Side-chain swaps in a nanobody against a TlpA family disulfide reductase

Target, a TlpA family protein disulfide reductase from Fulvivirgaceae: MIKKITFIAGIFFAMFFDVNAQESVEIIKFDRLESLINDKEGKVKIINFWATWCGPCVKELPHFEAAREEFSGKVSVNLISLDFADQLSKVNRFVQKKALKSDIYLLDEIDYNSWIDKVDKSWTGAIPATLIINEKTGERKFVESELEEKELYSLIQDFLSKS

Starting binder, a nanobody (VHH): EVQLVESGGGLVQPGGSLRLSCAASGFTFAPYLDSWVRQAPGKGLEWVSYINSYDGDTNYADSVKGRFTISRDNSKNTLYLQMNSLRAEDTASYYCARLGFGPGAQTVWGQGTLVTVSS

Computed backbone of the complex, before any changes:
């Protein structure tokens, strides 16, 4: 005796839109950036400063994405955009197009001379720039240049070896 | 050393027009982003527009889009902001800034020029 299983398909398959609002990059002020720098999760922390209008910045971003994946669980990667806040939609489209998976923030602090020294006294304000911190030891390094993948990986591995 | 000097501010009626100039002196080897930033009385800084020195890309704040036009005359080393259909809300001190990027970059601000839009 063959049981007919009538499956009512398709009709109740309502259009379940994944109505997740398109994730928007968080706009932050300096106090939030300072908190990110000072947070201690026992990792090696990378803070990279970039902008969509900065060619050398954009060229190095894949290296940071690769590092986030390679050192997952040991390294946190934070990409701080210096794009103007009114250009948030441009930043969001860029992040989506490049499929950036790191933690990304838009820093809305256009009076640069009021805060860049608080990040690192050696910083002239030029981008790209990268701050790397060992959260266990407090060791830090600031690099005011484009980083090639090999350079970035060597720097991370050096910081991890000192944990 | 690069210096930036703004000019062209003044009193104008709503619906009027002004052109601001920002004359740069000195030489910049690195690529840069020239921008206009404004500060209304008692308010914070608000970005208005930029032009990228390398590729000529321009962008505007939504509040000024369609009314303001940024341009640059490289032979005069001068940045311009053409402001049309001015509103009371455009009343501010207007600053030009040159944001350098890459090796040897600098960030430089002008002293500002006052625009007052009032009947």
């Amino acid at each position: 005796m063959i049981k007919k299983i009538t499956f009512i398909a398709g009709i109740f398959f309502a259009m379940f839109f994944d109505v997740n609002a398109q994730e928007s990059v968080e706009i932050i002020k300096f106090d939030r950036l300072e908190s990110l720098i000072n947070d201690k999760e026992g990792k090696v922390k990378i803070i990279n400063f970039w902008a969509t209008w900065c060619g050398p910045c954009v060229k190095e971003l894949p290296h940071f994405e690769a590092a986030r994946e390679e050192f997952s669980g040991k390294v946190s990667v934070n990409l701080i955009s210096l794009d103007f806040a009114d250009q948030l939609s441009k930043v969001n489209r860029f992040v989506q197009k490049k499929a950036l998976k790191s933690d990304i923030y838009l820093l809305d602090e256009i009076d640069y001379n009021s805060w860049i020294d608080k990040v690192d006294k050696s910083w002239t304000g030029a981008i790209p720039a990268t701050l790397i911190i060992n959260e266990k030891t407090g060791e830090r390094k600031f690099v005011e240049s484009e980083l090639e993948e090999k350079e970035l990986y060597s720097l991370i591995q050096d910081f991890l070896s000192k944990s | 050393e690069v210096q930036l000097v703004e000019s062209g501010g003044g009193l104008v009626q709503p619906g009027g027009s002004l052109r601001l100039s920002c004359a740069a002196s000195g030489f910049t080897f690195a690529p840069y982003l020239d921008s206009w930033v404004r500060q209304a009385p008692g308010k914070g800084l608000e970005w208005v527009s930029y032009i990228n020195s390398y590729d000529g890309d321009t962008n505007y704040a939504d509040s000024v889009k369609g009314r303001f036009t940024i341009s640059r005359d490289n032979s005069k080393n001068t940045l311009y902001l053409q402001m049309n259909s001015l509103r009371a809300e455009d009343t501010a001190s207007y600053y030009c800034a040159r944001l350098g990027f890459g090796p040897g970059a600098q960030t430089v601000w002008g002293q500002g020029t006052l625009v007052t839009v009032s009947s």

The site lay mostly on target loops. The binder's CDR3 covered the target's Trp53, Cys54, Pro56, Tyr112 and Ile127, while CDR1 and CDR2 met Trp53, Phe84, Gln87 and Lys90. From the framework, binder Trp47 rested on target Phe84, Asp86 and Gln87, and binder Val37 and Leu45 on target Ile110. Numbering runs sequentially along each chain, with no antibody scheme.

All structures and binding effects here were computed, and none was measured. Each round altered the running best, initially the starting binder.

Round 1. L33W + Y50I + N52L. Binder Leu33 and Tyr50 had lain against target Trp53 and Phe84. Tyr50 also hydrogen-bonded to target Lys90, and Asn52 to the Trp53 backbone. These swaps were predicted to leave a far weaker binder, with no reliable placement on the target. Isoleucine and leucine cannot make those side-chain hydrogen bonds, and tryptophan may have crowded the aromatic patch.

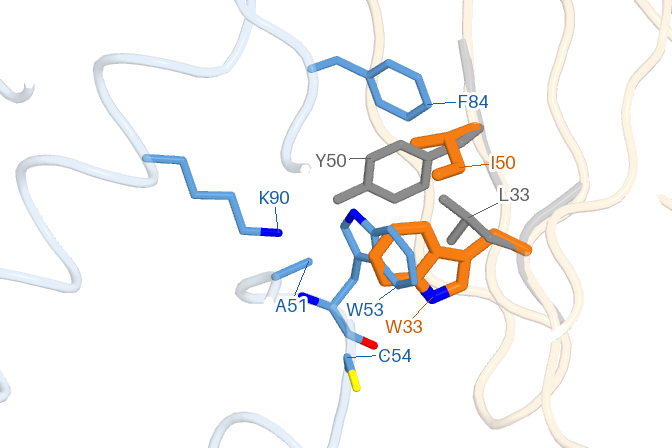
L33W and Y50I laid onto the earlier pose near target Trp53, Phe84 and Lys90, with old side chains gray, new ones orange and target residues blue. These views use one predicted model apiece and draw its polar contacts as dashes; only those that persist from model to model count as bonds in the text.

Round 2. F101V + G102D. In CDR3, Phe101 had covered target Trp53, Cys54, Pro56 and Ile127, and Gly102 had bonded backbone to backbone with Ile127. The pair left the predicted hold much looser than the running best's. No dependable pose emerged. Valine was probably too small to replace the ring, and aspartate may have put charge against a largely nonpolar surface.

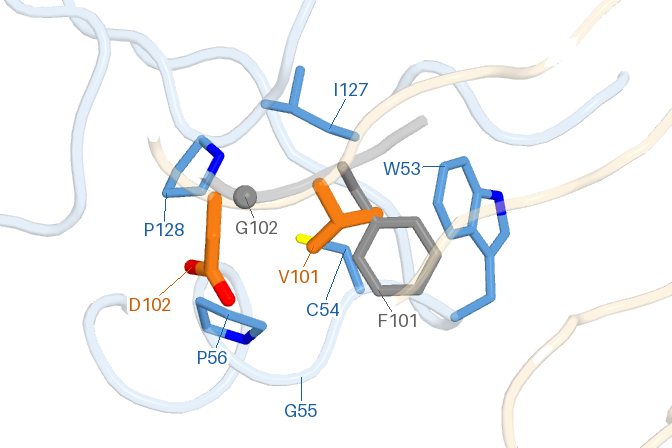
F101V and G102D beside target Trp53, Pro56 and Ile127.

Round 3. F101L + G102R + A105S. Binder Phe101 and Gly102 had the contacts just described, and Ala105 grazed target Thr124 and Ala126. The substitutions sharply reduced predicted affinity, and the complex could not be modelled with confidence. Leucine is hydrophobic but lacks a flat face, and arginine may have been too large for a spot where the backbones met.

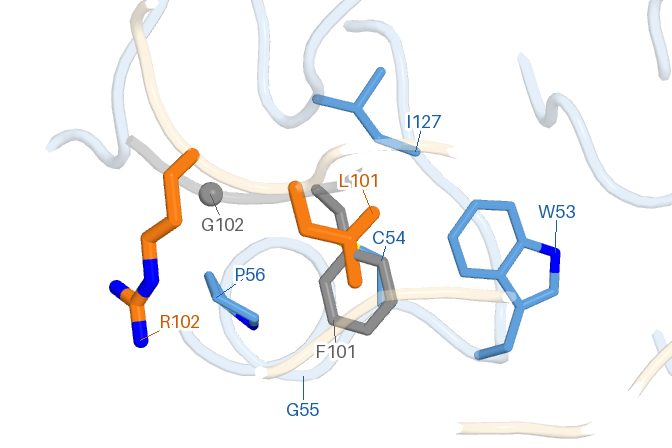
F101L and G102R near target Trp53, Cys54 and Ile127.

Round 4. F29D + D57E + F101Y. Binder Phe29 had no lasting contact, Asp57 formed a salt bridge with target Lys90, and Phe101 covered the patch around target Pro56. The variant was predicted to outperform the running best by a wide margin and replaced it. Asp29 stayed off the target, Glu57 kept the salt bridge, and Tyr101 lay on the same residues as phenylalanine had, while Tyr50 lost its packing on target Trp53. A ring with a polar tip may suit this patch, but the contacts did not explain the gain or single out a swap.

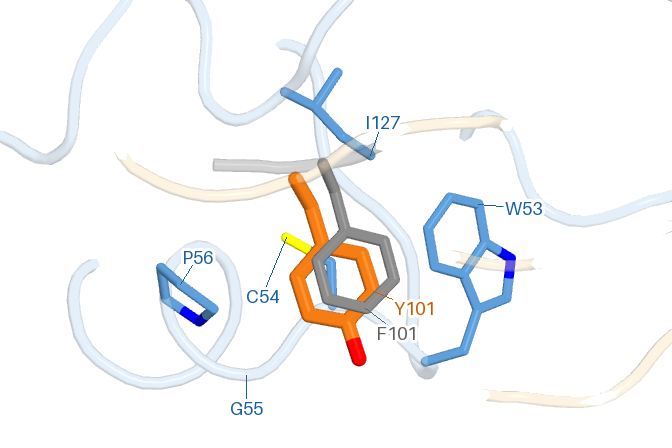
F101Y against target Trp53, Cys54, Pro56 and Ile127.

Round 5. Y50Q + Y101W + T107I. Binder Tyr50 had touched target Phe84 and bonded to Lys90, and Tyr101 spanned target Trp53 to Ile127. Thr107 lay on target Tyr112 and Gly125, hydrogen-bonding to the latter's backbone. This binder was predicted to engage far less tightly than the running best. Gln50 only brushed the surface, Trp101 lost Ile127, and Ile107 packed without the hydrogen bond. Binder Ser35 newly met target Phe84, but that apparently did not offset the losses.

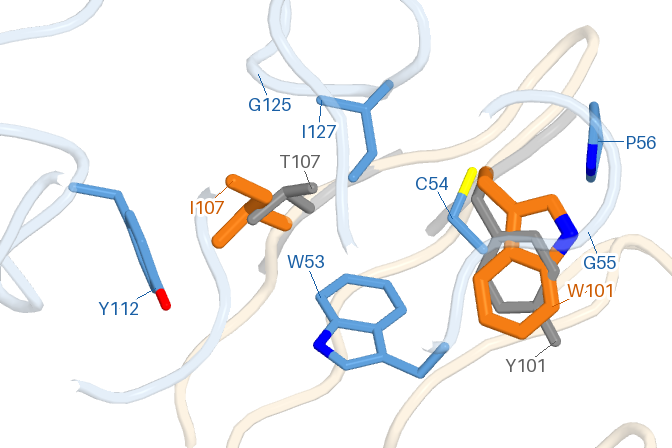
Y101W and T107I with target Trp53, Pro56, Tyr112, Gly125 and Ile127.

Round 6. N59T + L99M. Binder Asn59 had rested on target Gln87, and Leu99 on target Trp53 and Tyr112. The swaps gave a binder predicted to be about equally good, and were not kept. Both new residues retained those partners, and framework Val37 and Trp109 gained contact with target Ile110. Methionine seemed able to fill the same nonpolar space as leucine.

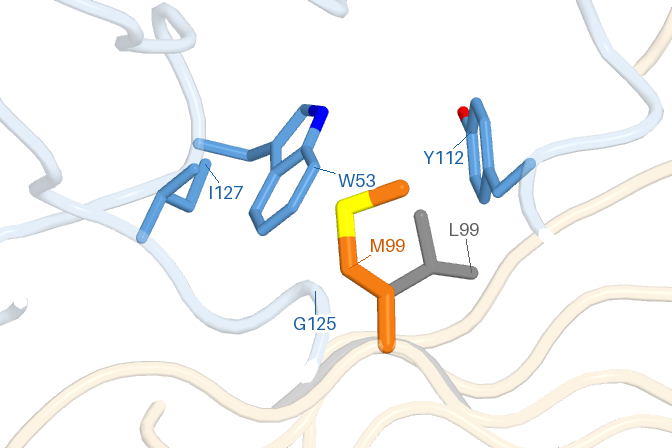
L99M near target Trp53 and Tyr112.

Round 7. E57D + L99I + Q106K. Binder Glu57 had paired with target Lys90, Leu99 sat against target Trp53 and Tyr112, and Gln106 had no regular partner. The predicted hold stayed about as it was, and the running best stood. Asp57 kept the salt bridge, Ile99 kept the packing, Lys106 skimmed target Thr124 and Ala126, and binder Trp109 met target Ile110. Either acid appeared to serve at 57, which argued against D57E as the main source of the round 4 gain.

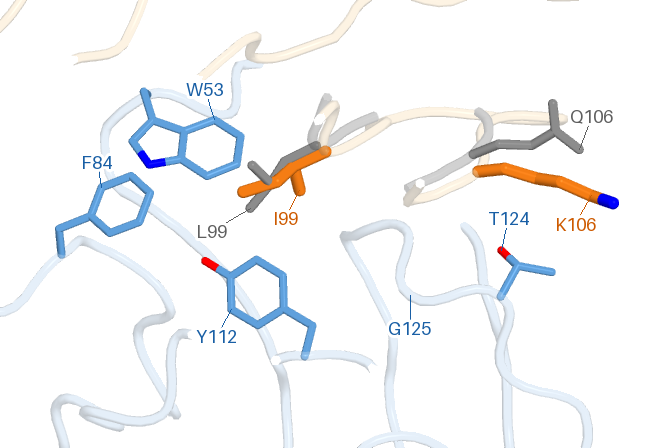
L99I and Q106K near target Trp53, Tyr112 and Thr124.

Round 8. Y50D + N52L + A105F. Binder Tyr50 had met target Phe84 and Lys90, Asn52 bonded to the target's Trp53 backbone, and Ala105 lightly touched target Thr124 and Ala126. Predicted affinity fell steeply, and no trustworthy pose remained. Aspartate could in principle pair with Lys90, but it is short and offers Phe84 no ring. Leu52 again removed a hydrogen-bonding amide, and Phe105 may have been too bulky.

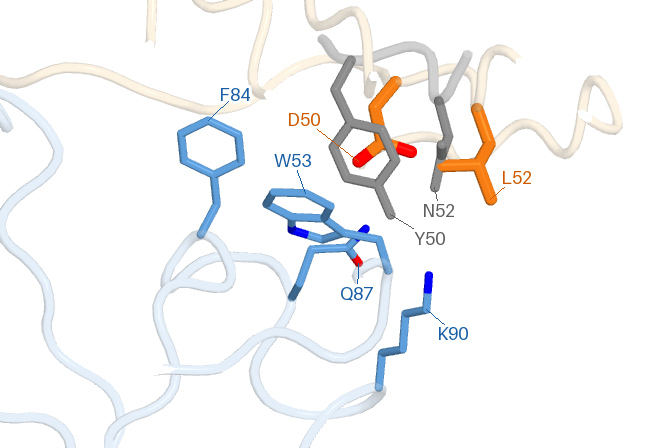
Y50D and N52L near target Trp53, Phe84 and Lys90.

Round 9. L33I + S35A + E57D. Binder Leu33 had contacted target Trp53 and Phe84, Ser35 grazed Phe84, and Glu57 paired with target Lys90. In the prediction, the variant fell well short of the running best. Ile33 kept only Trp53, Ala35 lost touch with the target, and Asp57 scarcely reached Lys90. Since Asp57 had been tolerated in round 7, the CDR1 swaps and their lost contact with Phe84 were the likelier cause.

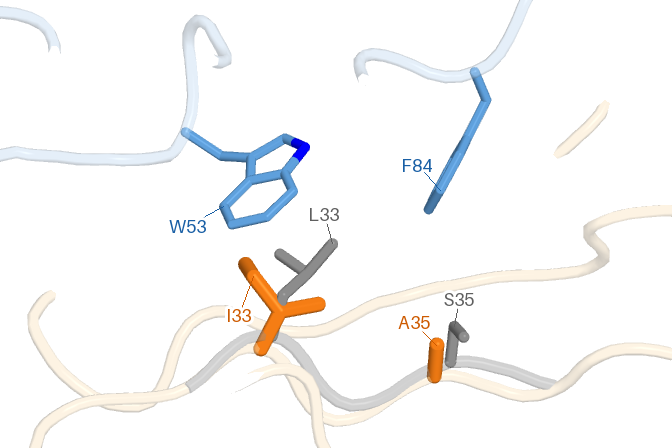
L33I and S35A beside target Trp53 and Phe84.

Round 10. Y50R + G102V. Binder Tyr50 had linked target Phe84 and Lys90, and Gly102 had bonded to the target's Ile127 backbone. The resulting binder was predicted to engage much less tightly than the running best, with no settled pose. Arginine would bring positive charge close to Lys90, and branched valine may have obstructed the backbone pairing.

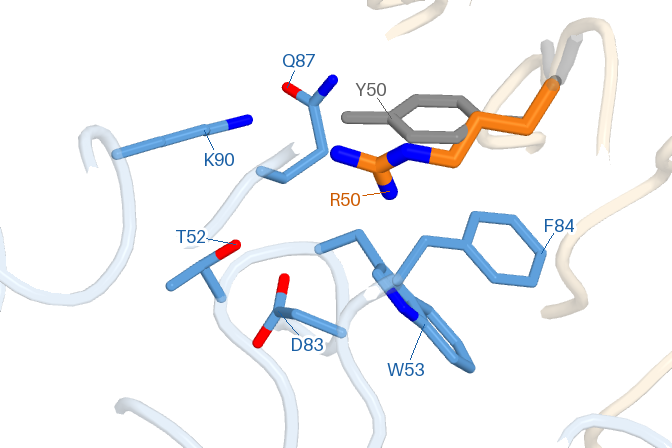
Y50R near target Trp53, Phe84 and Lys90.

Round 11. D34E + D55N. Neither Asp34 in CDR1 nor Asp55 in CDR2 had consistently touched the target. Swapping them left a binder predicted to be far weaker. The new residues made no lasting contact either, so the interface offered no explanation. An effect on the binder's own loop shapes was possible.

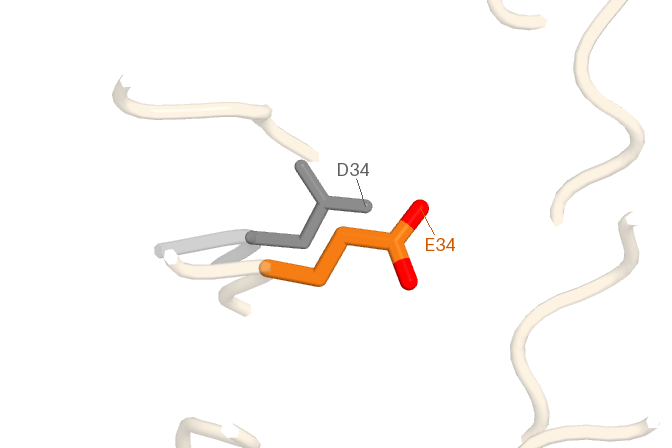
D34E, with no target residue close enough to be drawn.

Round 12. L33M + G102A. Binder Leu33 had lain on target Trp53 and Phe84, and Gly102 paired with the backbone of target Ile127. The modelled hold was far looser than the running best's. Met33 kept both aromatic partners, but Ala102 lost the hydrogen bond and only skimmed target Ala126 and Ile127. The methyl group may not have fitted the loop as it then stood, though a cost from methionine could not be excluded.

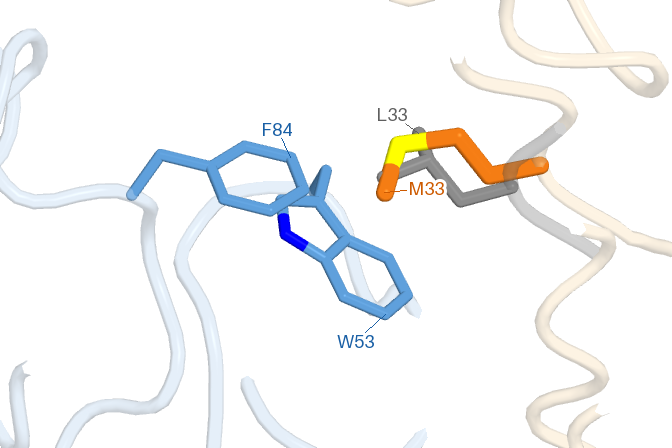
L33M against target Trp53 and Phe84.

Round 13. N52M + N59H + A105Y. Binder Asn52 had bonded to the target's Trp53 backbone, Asn59 rested on target Gln87, and Ala105 brushed target Thr124 and Ala126. The substitutions greatly reduced predicted affinity and left the pose uncertain. Methionine could not replace the amide's hydrogen bond, and a ring at 105 may have collided with the target loop.

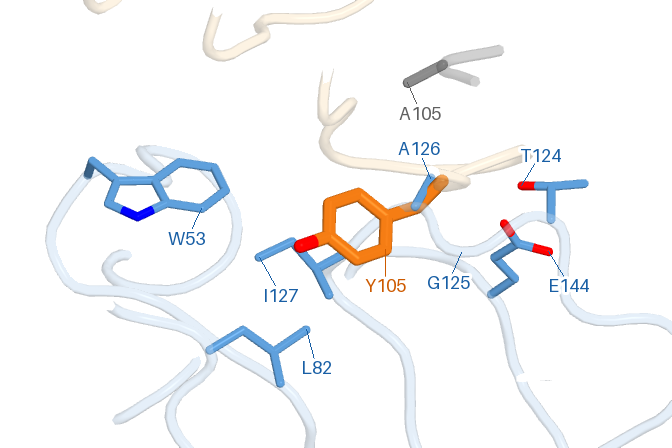
A105Y laid onto the earlier pose near target Thr124, Gly125 and Ala126.

Round 14. S35Y + Y50R + L99F. Binder Ser35 had grazed target Phe84, Tyr50 met Phe84 and Lys90, and Leu99 contacted target Trp53 and Tyr112. The variant was predicted to underperform the running best heavily, and no credible placement was found. The added rings may have overfilled the space among the target's aromatics, while Arg50 again risked repelling Lys90.

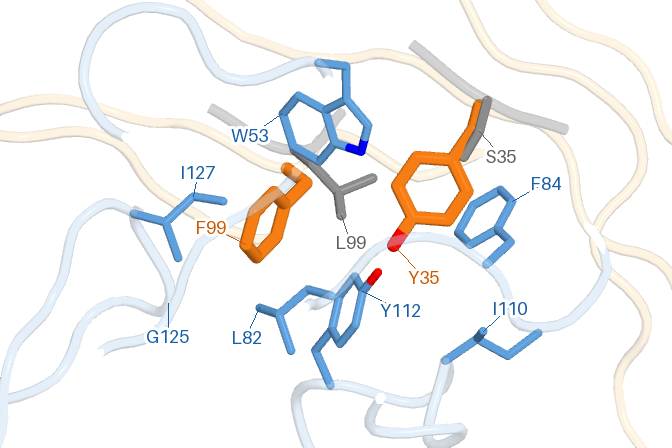
L99F and S35Y among target Trp53, Phe84 and Tyr112.

Round 15. N59L + G102V + T107M. Binder Asn59 had touched target Gln87, while Gly102 and Thr107 hydrogen-bonded to the target backbone at Ile127 and Gly125, respectively. Predicted engagement was much weaker than for the running best. Leu59 and Met107 kept their packing, and Tyr50 regained target Trp53. However, Val102 made only glancing contact and the bonds to Ile127 and Gly125 were gone, suggesting that nonpolar contact could not substitute for them.

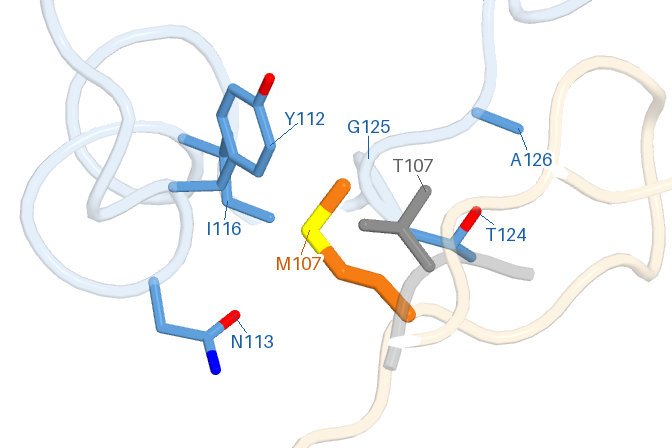
T107M beside target Tyr112 and Gly125.

Round 16. G102A + A105G. Binder Gly102 had paired with the target's Ile127 backbone, and Ala105 had barely reached target Thr124 and Ala126. These swaps were predicted to make a stronger binder, which became the running best. Ala102 kept the backbone bond and nestled against target Ala126, Ile127, Pro128 and Glu144. The backbones of Gly105 and Thr107 now bonded to target Thr124. Binder Tyr101 traded its Ile127 contact for a hydrogen bond to the target's Trp53 backbone, and Val37 met target Ile110. Given round 12, glycine at 105 may have let CDR3 settle in a way that accommodated Ala102, although neither swap was tried alone.

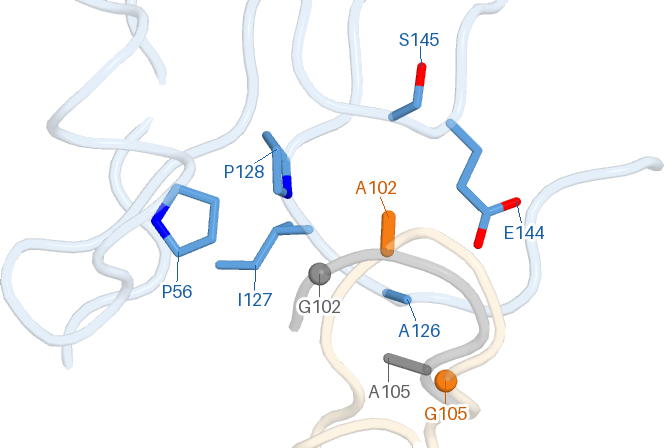
G102A and A105G near target Ala126, Ile127, Pro128 and Glu144.

Round 17. G100A + A102S. Binder Gly100 and Ala102 had both bonded backbone to backbone with target Ile127, and Ala102 also packed against the residues around it. The predicted hold was looser, so the running best stood. Both new residues merely brushed the target, without those bonds. Binder Tyr101 returned to Ile127 and lost its bond to Trp53, and Thr107 no longer packed on target Gly125. Even small additions apparently displaced this close-fitting loop.

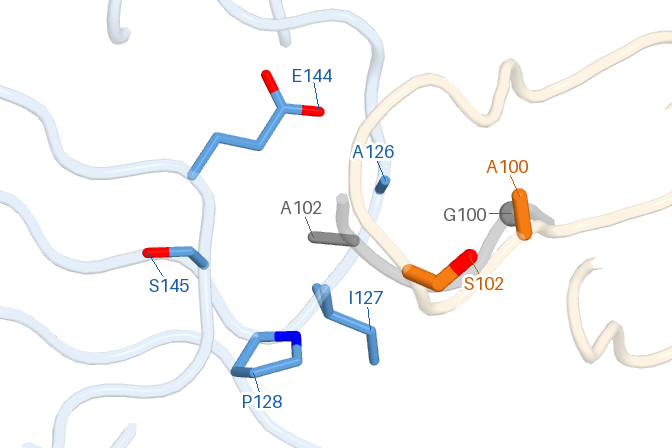
A102S and G100A near target Ala126, Ile127 and Pro128.

Round 18. N52D + E57G + N59D. Binder Asn52 had bonded to the target's Trp53 backbone, Glu57 paired with target Lys90, and Asn59 lightly touched target Gln87 and Lys90. The substitutions cut predicted affinity severely, leaving no convincing pose. Glycine removed the salt-bridging side chain, and aspartate cannot normally donate a hydrogen bond as asparagine does. The new acids apparently did not compensate.

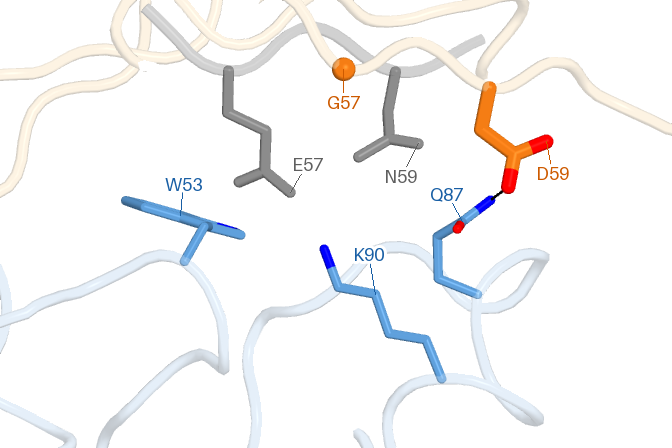
N59D and E57G near target Gln87 and Lys90.

The best design overall came from round 16 and carried F29D + D57E + F101Y + G102A + A105G. It had a confidently modelled interface and was predicted to bind far better than the start.

Final binder: EVQLVESGGGLVQPGGSLRLSCAASGFTDAPYLDSWVRQAPGKGLEWVSYINSYDGETNYADSVKGRFTISRDNSKNTLYLQMNSLRAEDTASYYCARLGYAPGGQTVWGQGTLVTVSS

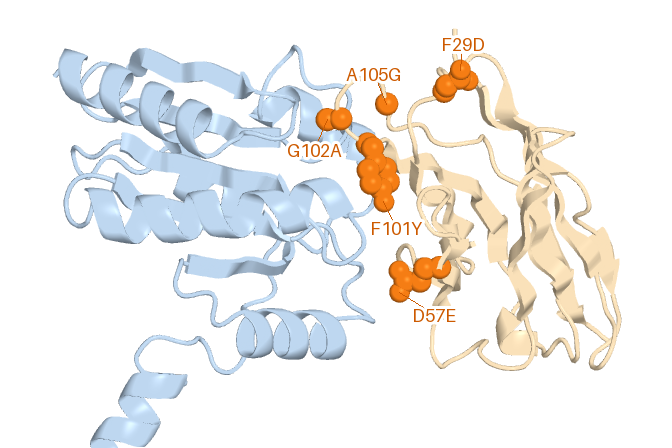
The final complex, with the target pale blue, the binder pale orange and side chains that differ from the start as orange spheres.

Because swaps always came in groups, the preferences at single positions are inferences. Around target Trp53, Phe84 and Lys90, the predictions favored binder Leu33, a small residue at 35, Tyr50 for its ring and hydroxyl, Asn52 for its amide, and an acid at 57. They favored tyrosine at 101 over target Trp53, Cys54 and Pro56, and accepted leucine, isoleucine or methionine at 99 against Trp53 and Tyr112. Framework Val37, Leu45, Trp47 and Trp109, never varied, supplied hydrophobic cover near target Phe84 and Ile110.

Along target Thr124 to Ile127, the predictions favored close backbone pairing, with Gly100, Ala102 together with Gly105, and the hydroxyl-bearing Thr107. They weighed against large or charged residues at 102, rings at 105, aliphatic residues at 101, positive charge at 50, and replacing hydrogen-bonding side chains with nonpolar ones. Binder Asp34 and Asp55 also appeared best left alone, despite having no lasting contact with the target.